# Reshaping a minibinder for an acyl carrier protein

The surface this binder covers is a helical patch of leucines and valines, bordered by glutamates and small polar side chains, with a loop and a tyrosine alongside. It belongs to an acyl carrier protein from Actinomycetota.

Target sequence: MTTVAEPAQLHDLIADVLDLDPGTVTDADTPATLPAWTSLRHLQLVVTLEEVYAVSFAYEEVRDVPSIGFLRDLLRGKGAAV

Starting minibinder, 77 residues: SRFARAINRQFRTFRLIYEAFEAGGPPEELERLLRELRRELEQLRRRVERRGVYGAPEEEMEELEELFDELEEEIRQ

The binder's first helix lies across target L43, V46, V47 and Y59, offering arginines to target E50 and E51. Its second helix meets target S39, L40 and Q44. All structures and outcomes here are computed, and only experiments could confirm them.

## A23D

Problem: Binder A23, on the first helix, just grazes target E60. What does aspartate do here?

Solution: A23D is predicted to destabilize the complex severely. The light contact gives way to a binder that cannot be placed reliably. Repulsion between the new carboxylate and target E60 is a likely cause, and the starting design remains the current lead.

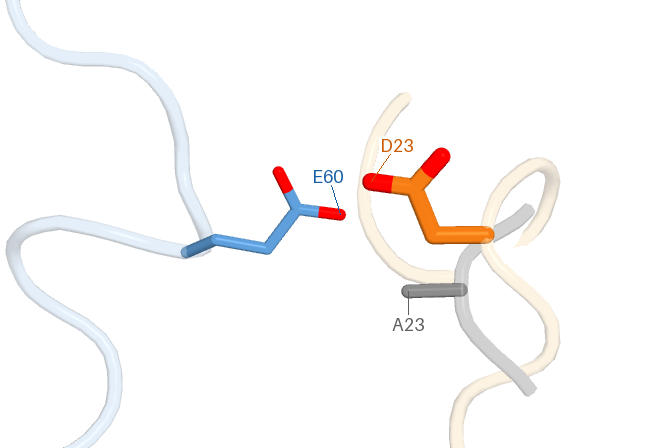
A23D beside target E60, with the old side chain gray, the new one orange and target residues blue. Each close-up shows one of several predicted models, with close polar atoms joined by dashes; some don't hold up in repeat predictions, and the text doesn't count them.

## L16K

Problem: How does lysine compare with leucine at binder position 16, on the first helix?

Solution: L16K ranks far worse. Leucine nestles against target L43, V46 and Y59, whereas the lysine design has no dependable bound arrangement. Burying a charge among those nonpolar surfaces is probably too costly.

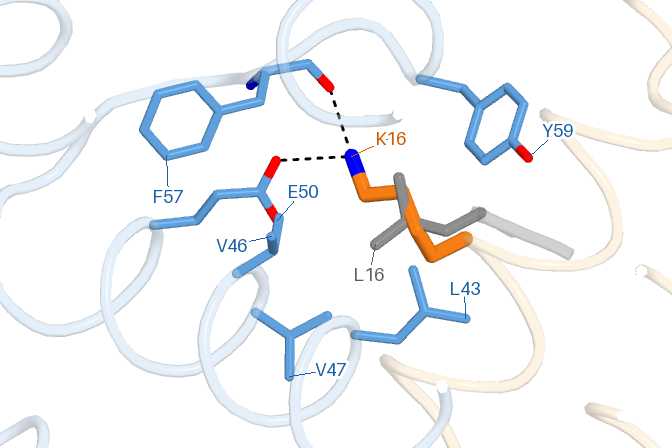
L16K with target L43, V46 and Y59 among its neighbors.

## E19V

Problem: What happens when the first helix's E19 becomes a compact valine?

Solution: Predicted affinity decreases sharply with E19V. Glutamate rests against target Y59 and hydrogen-bonds to its backbone. Valine's side chain cannot form that bond, which may be why the binder's placement becomes uncertain.

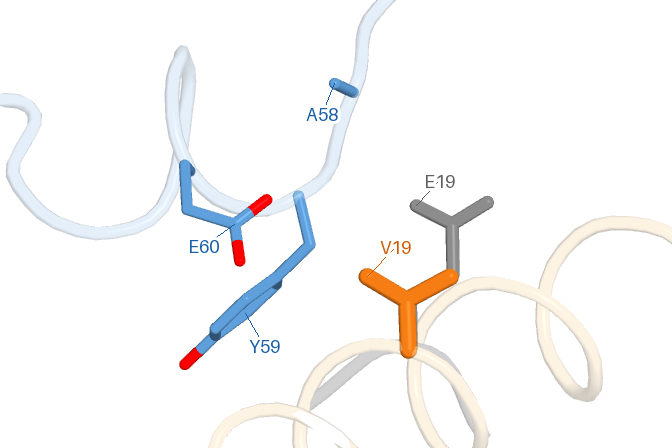
E19V laid onto the earlier design's pose, near target A58, Y59 and E60.

## E19W

Problem: Does a large aromatic ring suit binder position 19?

Solution: The E19W design is a much poorer predicted binder, with no convincing docked structure. Tryptophan could in principle stack on target Y59, but that apparently cannot replace glutamate's fit and backbone hydrogen bond.

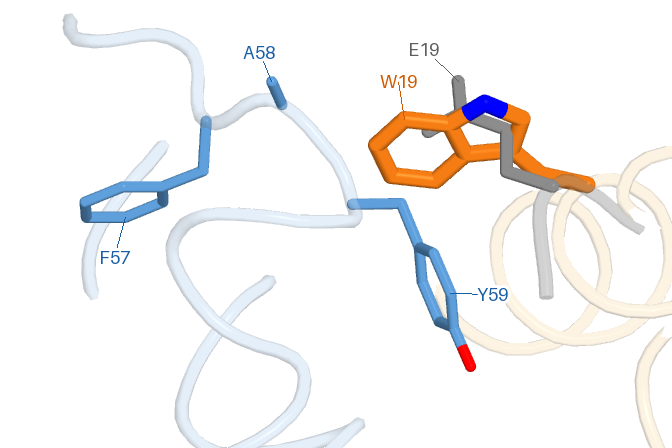
E19W near target F57, A58 and Y59.

## E40K

Problem: What follows from reversing the charge of binder E40, on the second helix?

Solution: With E40K, the modelled interface deteriorates badly. Glutamate hydrogen-bonds to target Q44, while lysine leaves the binding geometry unresolved. Its amine donates hydrogen bonds but cannot accept them, so this site may need an acceptor.

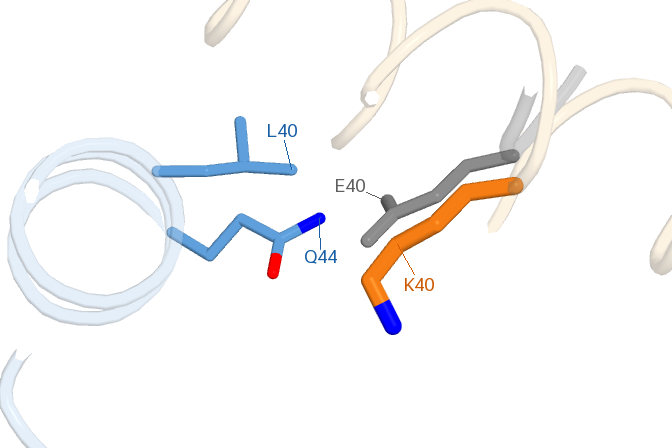
E40K beside target L40 and Q44.

## L37K

Problem: Binder L37, on the second helix, has no consistent target partner. Can it be lysine?

Solution: L37K ranks far worse, and the complex loses its well-defined arrangement. Direct contacts do not explain this. The leucine may help hold the binder's own helices together.

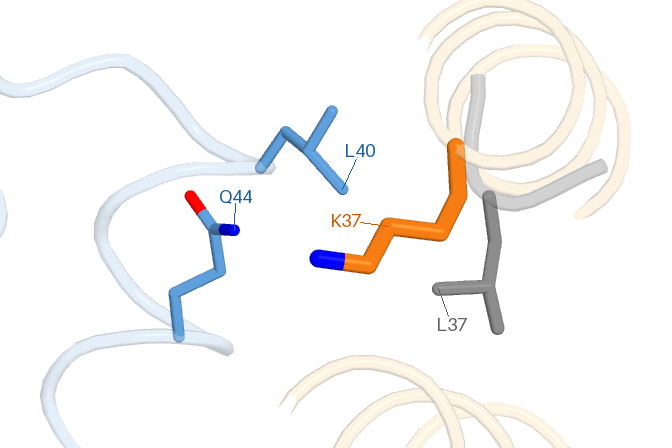
L37K near target L40 and Q44.

## A20M

Problem: How does a longer side chain, methionine, fare at position 20 of the binder's first helix?

Solution: A20M is predicted to stabilize the complex. Alanine touches only target Y59, while methionine also reaches target L43, plausibly filling nonpolar space between them. This design becomes the current lead.

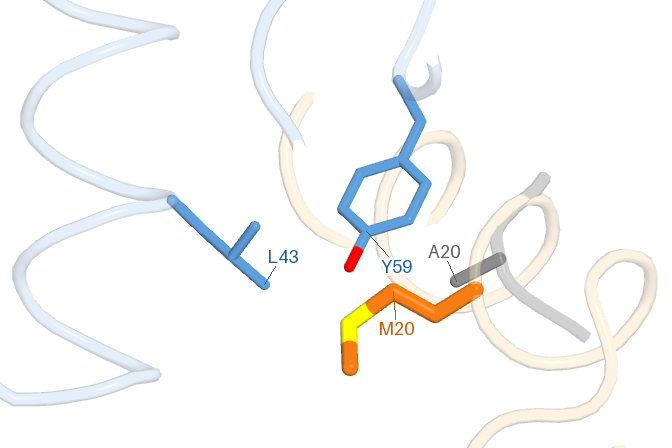
A20M with target L43 and Y59.

## T13V

Problem: What if T13, on the binder's first helix, trades its hydroxyl for a methyl group?

Solution: Predicted affinity increases with T13V. Threonine only brushes target L40, L43 and V47, but valine sits snugly against L43, Q44 and V47. The two are similar in shape, so the gain probably comes from matching a largely hydrophobic surface. The current lead now carries T13V and A20M.

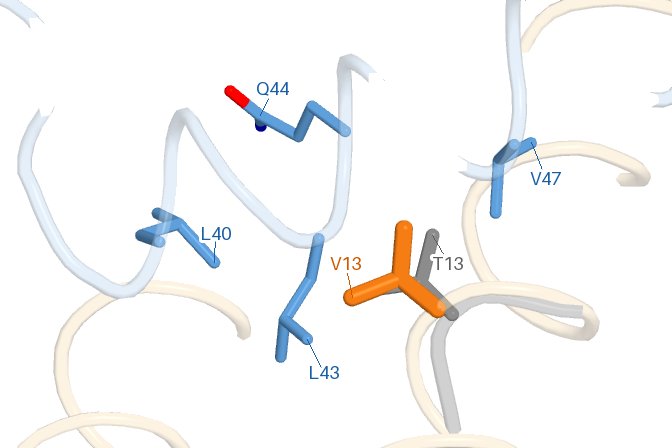
T13V among target L40, L43, Q44 and V47.

## A23R

Problem: What does a positive charge do at binder position 23, next to target E60?

Solution: A23R ranks worse than the current lead. Arginine goes well beyond alanine's faint contact, leaning on target Y59 and E60 and forming a salt bridge with the latter. However, binder L16 loses contact with Y59, and binder E19 loses its hydrogen bond to that residue's backbone. Those losses seem to outweigh the new pairing.

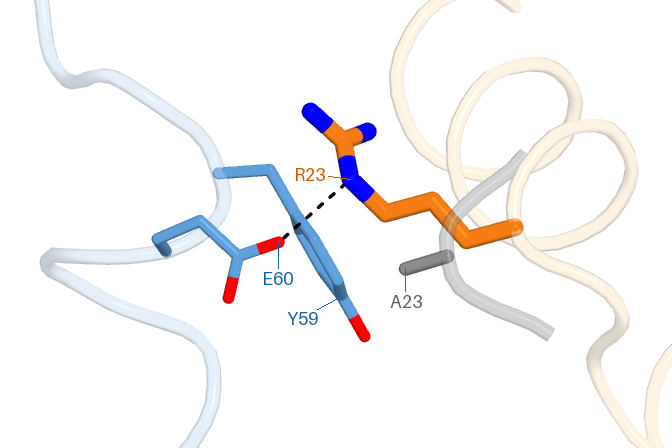
A23R beside target Y59 and E60.

## R12Y

Problem: Can tyrosine stand in for R12 on the binder's first helix?

Solution: R12Y greatly decreases predicted affinity. Arginine lies along target V47 and pairs with target E50, whereas the tyrosine design finds no trustworthy position. Besides removing the salt bridge, the change introduces a rigid, bulky ring that may not fit here.

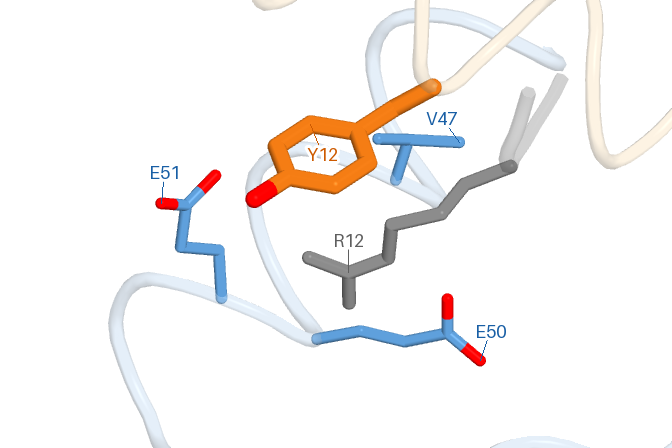
R12Y near target V47, E50 and E51.

## E19Y

Problem: Tyrosine offers both a ring and a hydroxyl. How does it do at binder position 19?

Solution: The modelled interface deteriorates markedly with E19Y. Tyrosine still touches target Y59, but its hydrogen bond goes to target E60 instead of the Y59 backbone. Binder L16 also parts from target V46 and Y59, and binder E36 from target L40, suggesting that accommodating the ring shifts the binder.

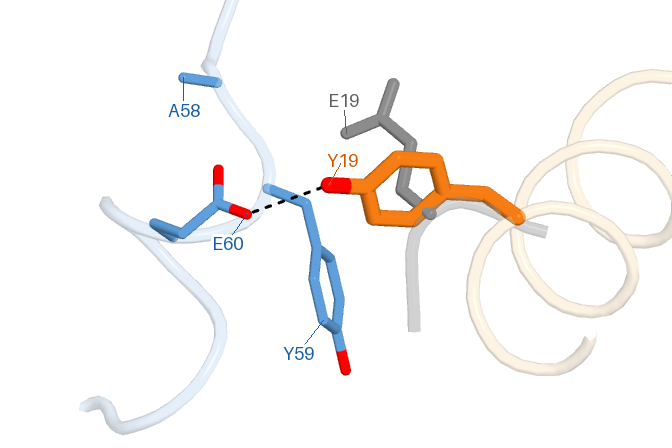
E19Y with target A58, Y59 and E60.

## N8D, Q10N, M20R and R32E

Problem: What is the joint effect of N8D, Q10N and M20R on the binder's first helix and R32E on its second?

Solution: This design ranks far worse and has no reliable binding mode. In the current lead, N8 and Q10 make no lasting target contact, R32 skims target S39, and M20 rests on target L43 and Y59. A charge at that nonpolar site makes M20R a suspect, though no change is isolated.

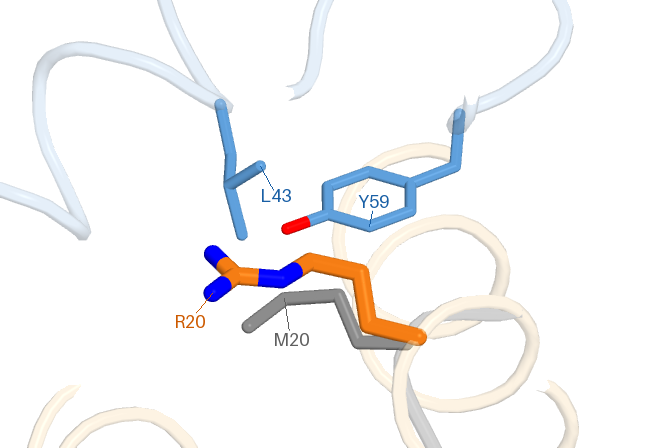
M20R laid onto the earlier design's pose, beside target L43 and Y59.

## V13G

Problem: What happens if binder position 13 has no side chain?

Solution: V13G is predicted to destabilize the complex strongly. Valine's fit against target L43, Q44 and V47 is replaced by an uncertain placement. Glycine probably leaves a cavity, and its flexibility may also loosen the helix.

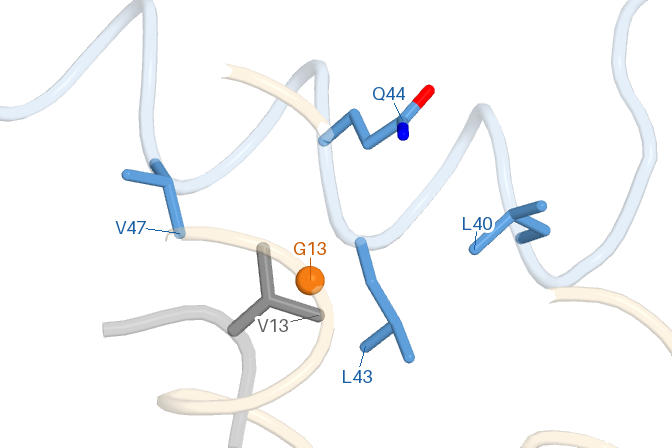
V13G among target L40, L43, Q44 and V47.

## R15A

Problem: How does trimming R15 to alanine, on the binder's first helix, affect the design?

Solution: R15A gives a far poorer predicted binder. Arginine forms a salt bridge with target E50 and hydrogen-bonds to the backbone of target F57, and alanine reaches neither. Binder E19 also loses its bond to the target Y59 backbone, so R15 may help align this whole edge.

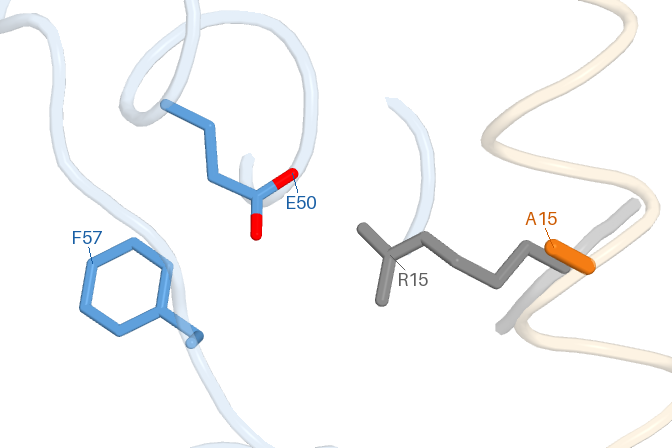
R15A near target E50 and F57.

## R9Y, R15Y, E19L and E36V

Problem: What if charged binder residues become neutral through R9Y, R15Y and E19L on the first helix and E36V on the second?

Solution: Together they sharply decrease predicted affinity, leaving no credible bound structure. In the current lead, R9 engages target V47 and E51, R15 engages E50 and F57, E19 meets Y59, and E36 touches L40. The result fits the earlier losses at binder positions 15 and 19, but the blame cannot be divided.

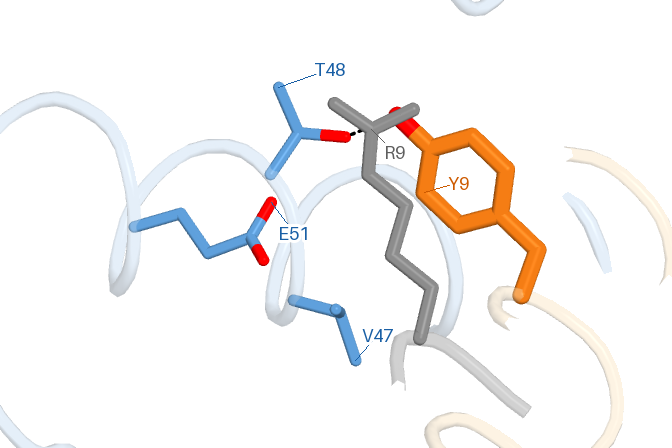
R9Y beside target V47, T48 and E51.

## A23I

Problem: How does a branched, nonpolar isoleucine fare at binder position 23?

Solution: The modelled interface improves with A23I. Where alanine hardly reaches target E60, isoleucine settles against both Y59 and E60. It seems to add contact without aspartate's repulsion or arginine's disturbance of its neighbors. A23I joins T13V and A20M in the current lead.

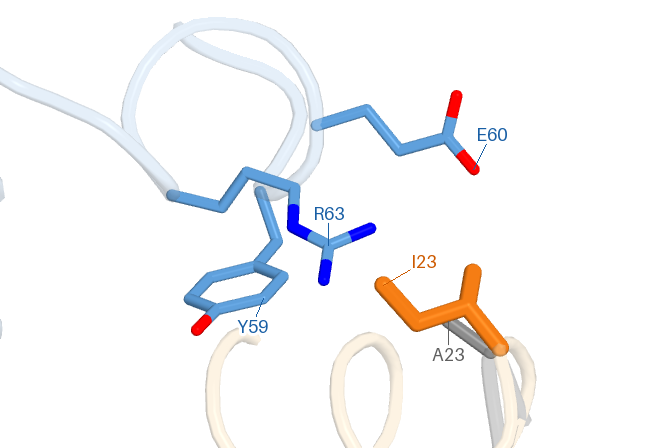
A23I with target Y59, E60 and R63.

## Q10M, R12G, E19Q and L30V

Problem: What comes of combining Q10M, R12G and E19Q on the binder's first helix with L30V on its second?

Solution: This design is a better predicted binder, and all four changes enter the current lead. Binder Q19 preserves glutamate's contact with target Y59 and the backbone hydrogen bond. Binder G12 gives up the salt bridge to target E50 and only grazes V47, while binder positions 10 and 30 have no steady partner before or after.

The contacts do not explain the gain, and no single change can take the credit. They do suggest that, in this setting, neither the charge at 19 nor the salt bridge from 12 is essential.

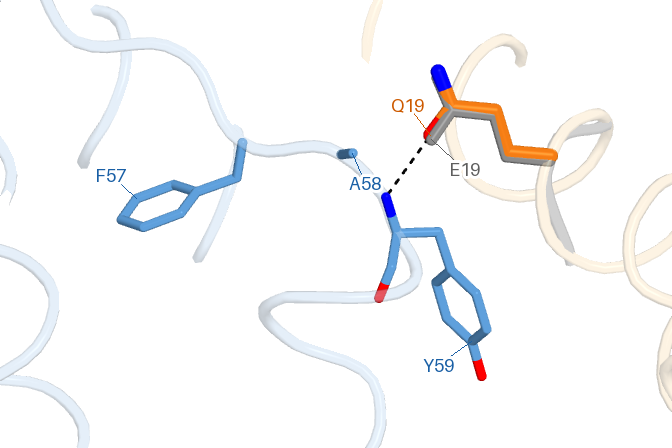
E19Q beside target F57, A58 and Y59.

## E40D

Problem: What does shortening binder E40 to aspartate do?

Solution: E40D leaves predicted affinity essentially unchanged. Both side chains hydrogen-bond to target Q44. Taken with the lysine result, this suggests that the carboxylate matters more than its reach. The current lead keeps E40.

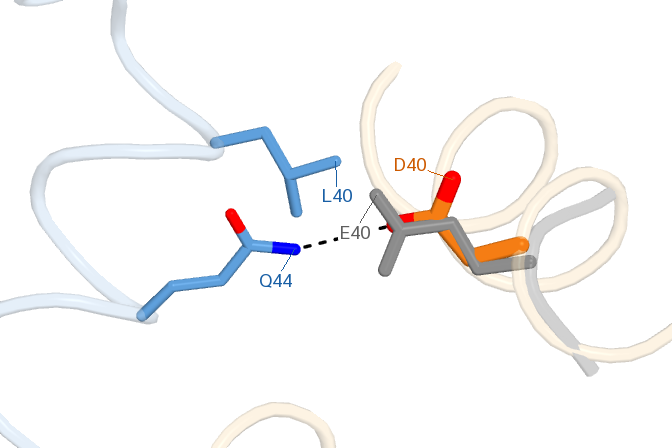
E40D near target L40 and Q44.

## R15F, L16M, L33F and L37M

Problem: How does the binder respond to R15F and L16M on its first helix, plus L33F and L37M on its second?

Solution: The combination ranks far worse. Binder F33 adds target L43 to leucine's contacts with S39 and L40, and binder M37 firms up a marginal contact with L40. However, binder F15 loses arginine's links to target E50 and F57, and binder M16 trades target L43 and V46 for F57 while keeping Y59. Losing R15 is a plausible cause, given R15A, but the other changes may contribute.

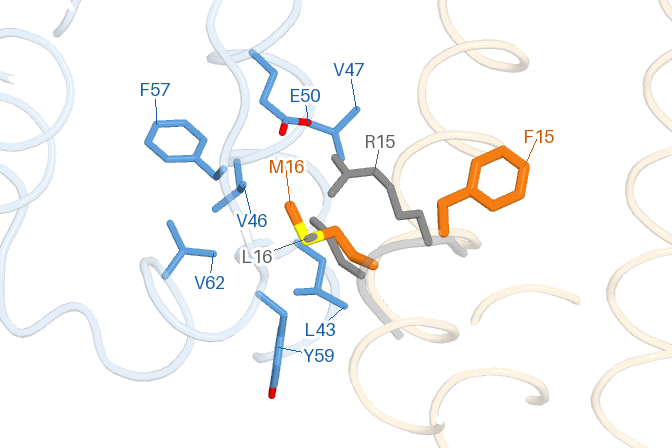
L16M and R15F with target residues including L43, V46, E50, F57 and Y59.

## The final design

The best design carries Q10M, R12G, T13V, E19Q, A20M, A23I and L30V. It ranks far better than the start, and its interface is predicted with confidence.

Final sequence: SRFARAINRMFGVFRLIYQMFEIGGPPEEVERLLRELRRELEQLRRRVERRGVYGAPEEEMEELEELFDELEEEIRQ

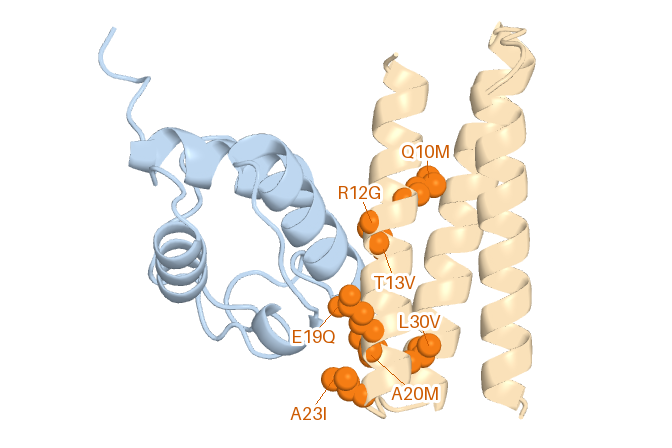
The final complex, with the target pale blue, the binder pale orange and side chains that differ from the start as orange spheres.

## What this target wants

The predictions favor a nonpolar center on the binder's first helix. In the final design, V13, L16 and I17 cover the patch around target L43, V46 and V47. Binder L16, M20 and I23 gather around target Y59, with I23 also reaching E60 and R63.

Around that center, they favor precise polar contacts: arginine at binder position 15 for target E50 and the F57 backbone, and glutamine or glutamate at 19 for the Y59 backbone. At binder position 40, either acidic residue serves target Q44. The final model also keeps binder R5 and R9 paired with target E51, and binder E29, L33 and E36 along target S39 and L40, though none of these is tested alone.

The predictions disfavor lysine at binder positions 16, 37 and 40, glycine at 13, tyrosine at 12, valine or a large ring at 19, and the loss of R15. At 23, they prefer isoleucine to either charge tried: even a new salt bridge ranks worse when existing contacts with target Y59 are lost along the way.